# Editing a minibinder against a bacterial four helix bundle protein

Target, a bacterial four helix bundle protein: MKNIAAEKSYAFAVKIVQLCRKTSDLHRESVLTRQLLRSGTSIGANVEEAIGGQSRRDFASKIGIAYKEARETHYWLRLLQDSGIIEEETARRYLEDCQELKRILAATLLTINGTRSR

Starting binder: DDDDDDEQELLDREVYRIFRSVMRMYFSEEQAENIINSLSRFRKKLPGLSMEDVVYEFFRSGAFFSPFIFLDQ

In silico complex, binder last:
Amino acid sequence: MKNIAAEKSYAFAVKIVQLCRKTSDLHRESVLTRQLLRSGTSIGANVEEAIGGQSRRDFASKIGIAYKEARETHYWLRLLQDSGIIEEETARRYLEDCQELKRILAATLLTINGTRSR
Amino acid sequence: DDDDDDEQELLDREVYRIFRSVMRMYFSEEQAENIINSLSRFRKKLPGLSMEDVVYEFFRSGAFFSPFIFLDQ
């Protein structure tokens, strides 16, 4: 069975790709859209690397990177919303999904780092 | 030896306590209880492992995320 964080972050990556294509077509904004695309798809890529890793430290390291990418994605989504490039209702759904990923990744990191005794 | 088993039990309790605390920090009361119950069920499938190892496998295997498939909708 696949890791659900990997499934959720992949589904989010697909949604980000769709949003970035639509936004680029409608507003011809490519600089901010490329940043969002990179960070938004990197979340799942790093989660996949985490589950493929050889050690608990490697797992925690990759989940940490995924968390940083999720925070960056949240920033780009807020910027696009507040600048009027994407509609508030559209941004809301993406921000909610991104926030859920952030919570999942943060809880994982804090637990792994806080329970590691050896 | 029995002294080693007692020490491991205390460590396991501390790991479990930390796990519960973090889940309640990041998730609603209902979500956190579902996650905690899922860990307890998952642990029964891994006899002989320390709670630290069980928690690690819980996250890596994806068992942790089962309660969230439908809560994000």

All structures and binding outcomes here are computed predictions rather than measurements.

## F65T

Problem: The binder's loop residue Phe65 rests against target Ile4, Ala5 and Ile104. What happens with a small, polar threonine there?

Solution: The mutant scores above the starting design and becomes the template for further edits. Thr65 only grazes target Ile4, so the contacts do not explain the gain.

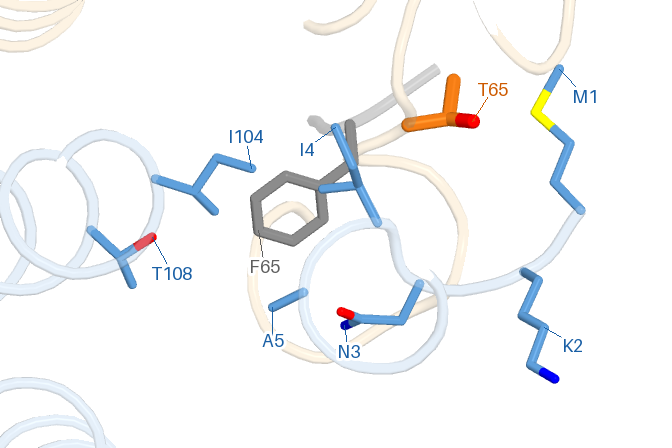
F65T near target Ile4, Ala5 and Ile104, with the old side chain gray, the new one orange and target residues blue. Each close-up shows one of several predicted models, with close polar atoms joined by dashes; the text counts only contacts that most of the models share.

## F19Y/F59L

Problem: Binder Phe19, in helix 1, touches target Thr111. Binder Phe59, in helix 3, meets the target's own Phe59, Thr108, Thr111 and Ile112. How do tyrosine and leucine compare?

Solution: Predicted binding is much weaker. Tyr19 hardly reaches target Thr111, while Leu59 keeps its packing partners but loses a backbone hydrogen bond to target Asn3. Either edit could be responsible.

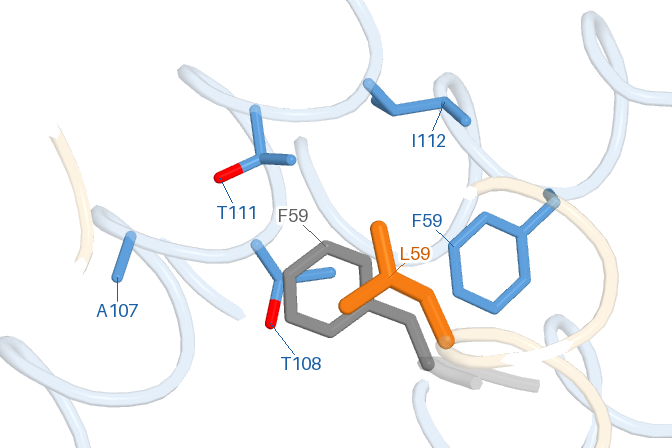
F59L beside target Phe59, Thr108, Thr111 and Ile112.

## F64G

Problem: Binder Phe64, in a loop, lies against target Ile4 and Ile104. What does removing its side chain do?

Solution: The edit is predicted to impair binding. Gly64 makes no lasting target contact, and new contacts elsewhere apparently cannot replace the ring's hydrophobic packing.

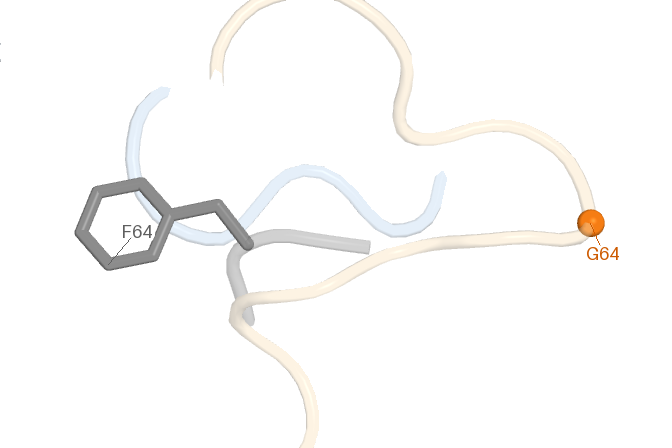
F64G, with the old binder laid onto the new pose and no target residue close enough to draw.

## I18V/F19Y

Problem: In binder helix 1, Ile18 touches target Thr115 and Phe19 touches target Thr111. What if one loses a carbon and the other gains a hydroxyl?

Solution: This mutant scores far below the template and cannot be placed reliably on the target. Two poor mutants now share F19Y, which casts suspicion on the hydroxyl without isolating it.

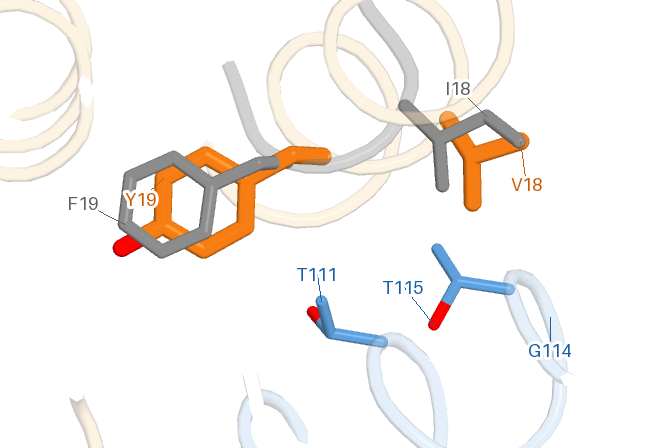
I18V/F19Y with target Thr111, Gly114 and Thr115.

## F27M/F59Q

Problem: The binder's loop residue Phe27 contacts target Arg103, Ile104 and Ala107, and binder Phe59 contacts target Phe59, Thr108, Thr111 and Ile112. Can flexible side chains replace both rings?

Solution: Predicted binding is far weaker, with no trustworthy bound arrangement. Polar glutamine may suit that largely nonpolar patch poorly, though methionine could also contribute.

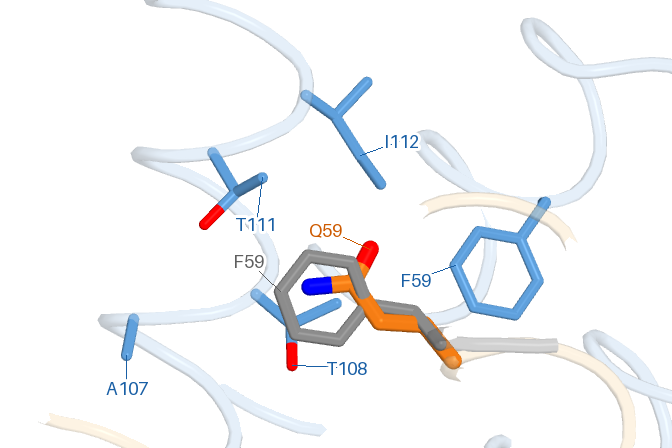
F59Q among target Phe59, Thr108, Thr111 and Ile112.

## F64W

Problem: How does a larger ring fare where binder Phe64 meets target Ile4 and Ile104?

Solution: It scores below the template. Trp64 keeps target Ile104 but loses Ile4, although binder Phe70 gains contact with target Lys8. Since glycine also falls short, phenylalanine seems sized to bridge both isoleucines.

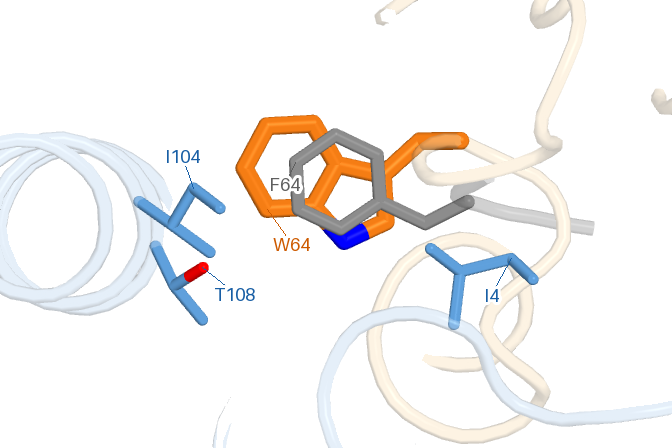
F64W near target Ile4, Ile104 and Thr108.

## M23V/Y56V

Problem: Binder Met23, in helix 1, touches target Ala107, and binder Tyr56, in helix 3, lies against target Arg56, Phe59 and Ile112. What do two valines do?

Solution: Together they are predicted to impair binding greatly, leaving the binder's placement uncertain. Short, branched valine may lack reach and sit poorly in helices, but the two effects cannot be separated.

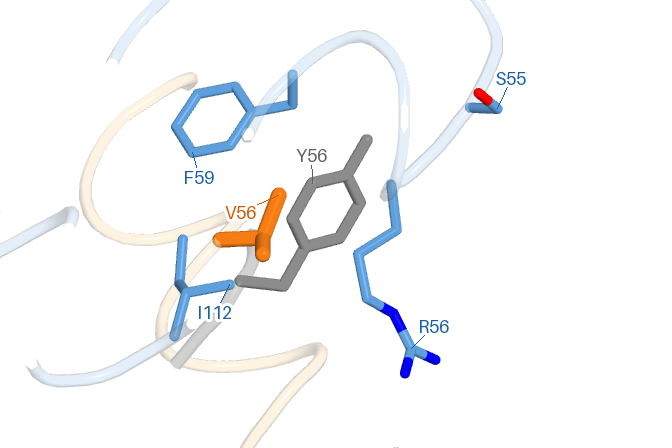
Y56V with target Ser55, Arg56, Phe59 and Ile112.

## V15T/R60L

Problem: Binder Val15, in helix 1, touches target Thr115. Binder Arg60, in helix 3, leans on target Phe59 while its backbone hydrogen-bonds to target Asn3. What follows from threonine and leucine?

Solution: The pair scores far below the template. Those contacts all persist, so they offer no explanation.

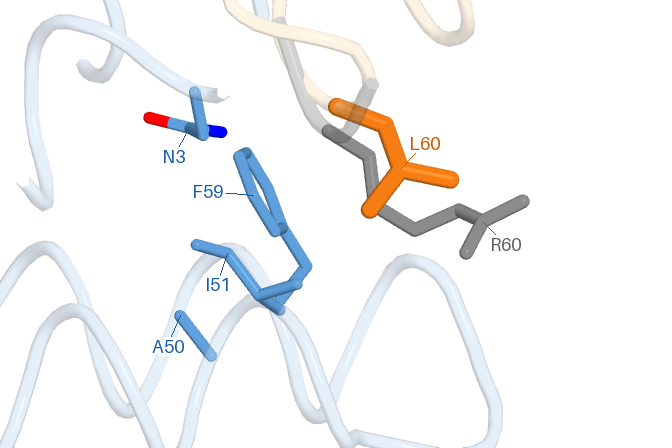
R60L near target Asn3, Ala50, Ile51 and Phe59.

## Y26G/E52D

Problem: Binder Tyr26, in helix 1, covers target Arg103, Ala106, Ala107 and Leu110. Binder Glu52, in helix 3, forms a salt bridge with target Arg56 and hydrogen bonds with target Ser117. What if both shrink?

Solution: Predicted binding is much weaker, and no dependable complex emerges. Glycine removes a broad packing surface and may loosen the helix, while aspartate shortens the acid's reach.

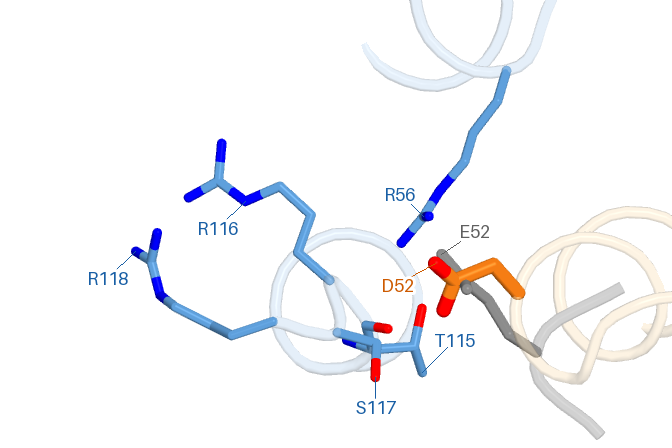
E52D beside target Arg56, Thr115, Arg116 and Ser117.

## E52W

Problem: Besides bonding to target Arg56 and Ser117, binder Glu52 rests against target Thr115 and Arg116. Does tryptophan suit this site?

Solution: The mutant scores far below the template. Trp52 touches target Arg56, Ile112, Thr115 and Arg116, but the salt bridge and hydrogen bonds vanish. Bulk apparently cannot replace those polar links.

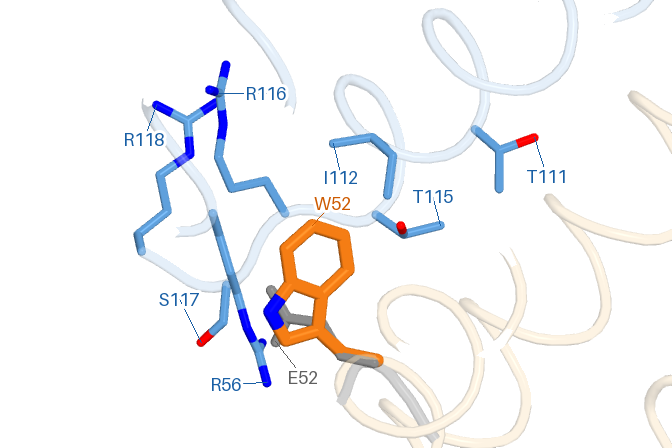
E52W among target Arg56, Ile112, Thr115, Arg116 and Ser117.

## Y56F

Problem: Binder Tyr56 contacts target Arg56, Phe59 and Ile112. What does deleting its hydroxyl do?

Solution: Predicted binding is weaker. Phe56 keeps the same neighbors, so the contacts leave this unexplained; the hydroxyl might suit the polar surroundings of target Arg56.

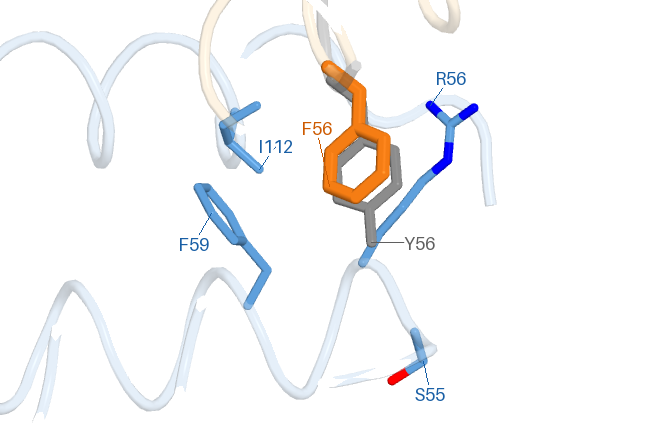
Y56F with target Ser55, Arg56, Phe59 and Ile112.

## E52D

Problem: Binder Glu52 links target Arg56 and Ser117. How does the shorter acid fare as a lone edit?

Solution: It is predicted to impair binding. Asp52 retains the salt bridge but loses target Thr115, Arg116 and Ser117, suggesting that length matters alongside charge. The larger drop with Y26G/E52D implies that binder Tyr26 contributes too.

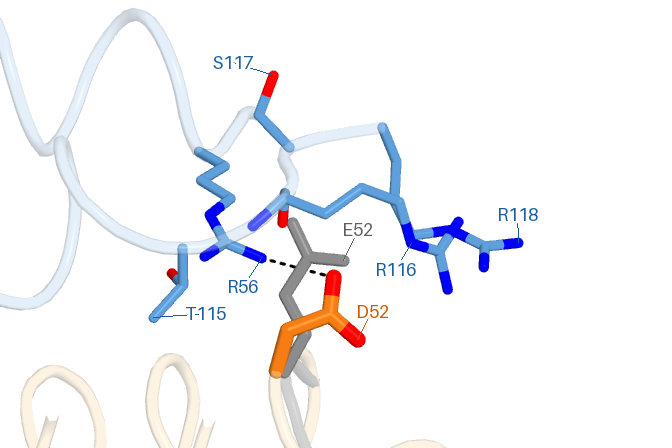
E52D near target Arg56, Thr115, Arg116 and Ser117.

## Y56F/F64W

Problem: Binder Tyr56 meets target Arg56, Phe59 and Ile112, while binder Phe64 meets target Ile4 and Ile104. What happens when both rings change?

Solution: The combination scores below the template, as each edit does alone. Phe56 keeps its partners and Trp64 again loses target Ile4; neither seems to compensate for the other.

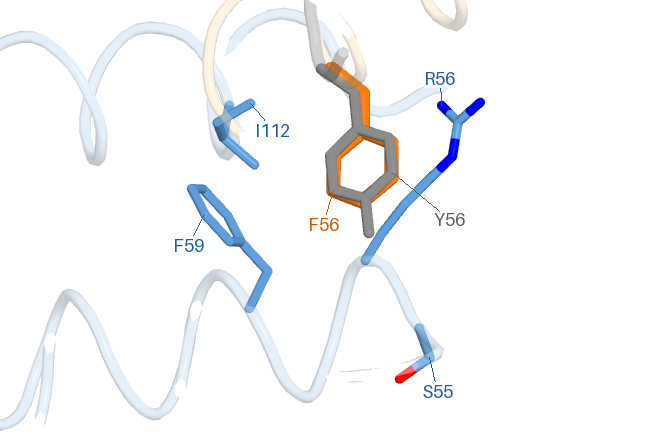
Y56F beside target Ser55, Arg56, Phe59 and Ile112.

## G62W

Problem: The binder's loop residue Gly62 just brushes target Asn3. What does a large side chain bring?

Solution: Predicted binding is weaker. Trp62 only skims target Asn3, Ile4, Ile104 and Thr108, while binder Phe64 loses target Ile104. The added bulk probably disturbs the loop's existing fit.

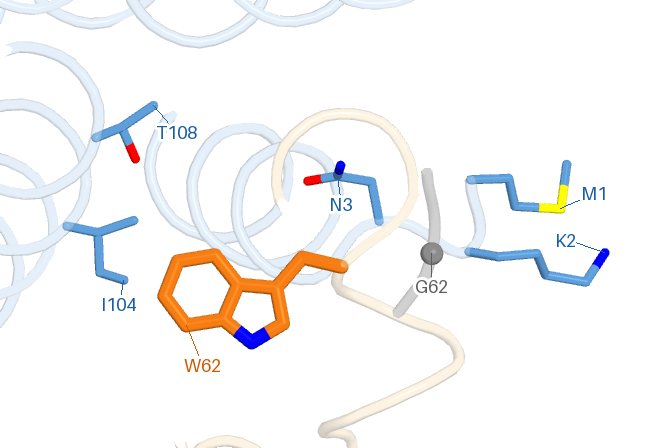
G62W near target Asn3, Ile104 and Thr108.

## V15N/I18H

Problem: Binder Val15 and Ile18, in helix 1, both touch target Thr115. How do polar replacements fare?

Solution: They are predicted to improve binding, and this mutant, which retains F65T, becomes the template. Asn15 keeps target Thr115 and hydrogen-bonds to the backbone of target Arg116. His18 bonds to the backbone of target Leu110 and lies against target Thr111 and Gly114. Satisfying backbone groups near the end of the target's helix plausibly helps, though neither edit can be credited alone.

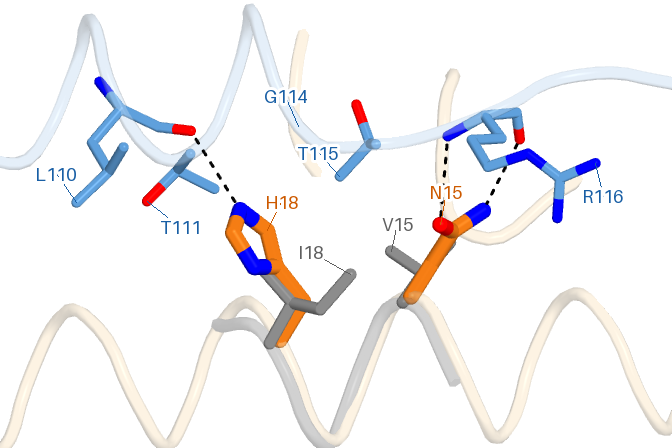
V15N/I18H with target Leu110, Thr111, Gly114, Thr115 and Arg116.

## F27I

Problem: The binder's loop residue Phe27 now contacts target Ile104 and Ala107. Can isoleucine fill that role?

Solution: The mutant scores far below the new template. Ile27 holds no steady contact, and binder Met23 and His18 lose target Ala107 and Thr111, respectively. Hydrophobicity without the ring's reach seems insufficient.

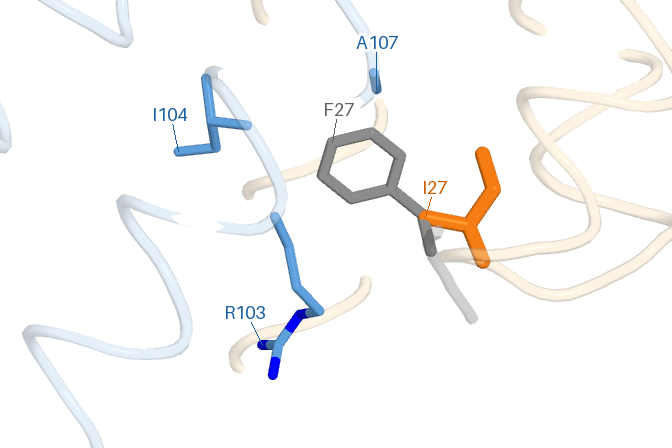
F27I beside target Arg103, Ile104 and Ala107.

## G62E/F68Y

Problem: Among the binder's loop residues, Gly62 grazes target Met1, Lys2 and Asn3, while Phe68 has no stable target partner. What do glutamate and tyrosine change?

Solution: Predicted binding is essentially unchanged, so the template stays. Both new residues touch target Met1, a chain end perhaps too mobile to offer much.

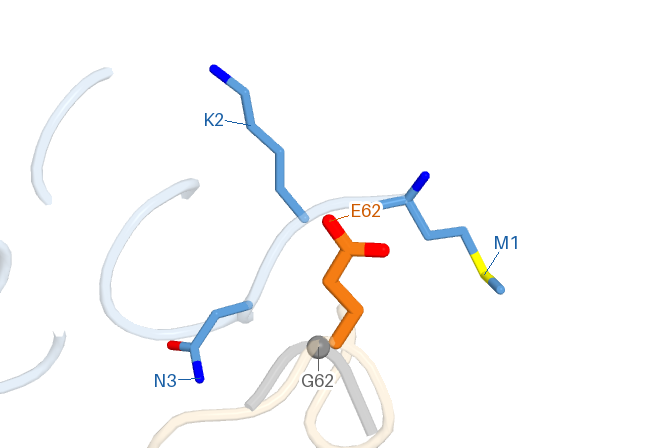
G62E near target Met1, Lys2 and Asn3.

## What this target wants from a binder

The best design carries V15N/I18H/F65T and scores far above the start: DDDDDDEQELLDRENYRHFRSVMRMYFSEEQAENIINSLSRFRKKLPGLSMEDVVYEFFRSGAFTSPFIFLDQ

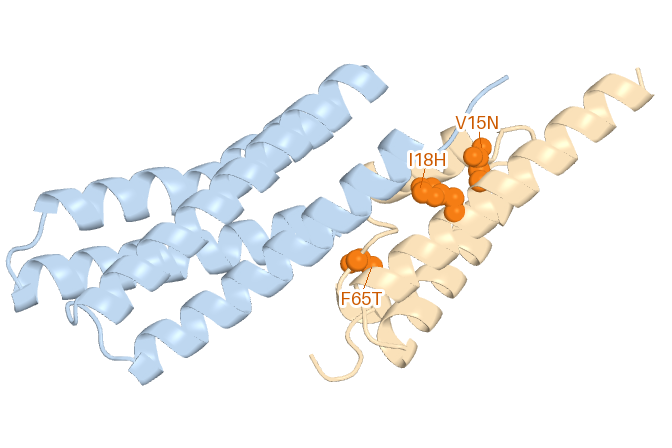
The final complex, with the target pale blue, the binder pale orange and side chains that differ from the start as orange spheres.

The predictions favor aromatic binder residues along the target helix from Arg103 to Ile112 and around target Phe59 and Ile4. Single edits support binder Phe27, Tyr56 and Phe64; the evidence for binder Phe19, Met23, Tyr26, Phe59 and Arg60 comes from paired edits and is less direct.

They also favor polar side chains with suitable reach: binder Glu52 spanning target Arg56 and Ser117, and binder Asn15 and His18 together bonding to the target's backbone. Threonine is preferred over phenylalanine at binder position 65.

Edits to avoid in the binder, by these predictions, include shortening Glu52 or trading it for a bulky ring, removing the ring of Phe27 or the hydroxyl of Tyr56, resizing Phe64, and placing tryptophan at position 62.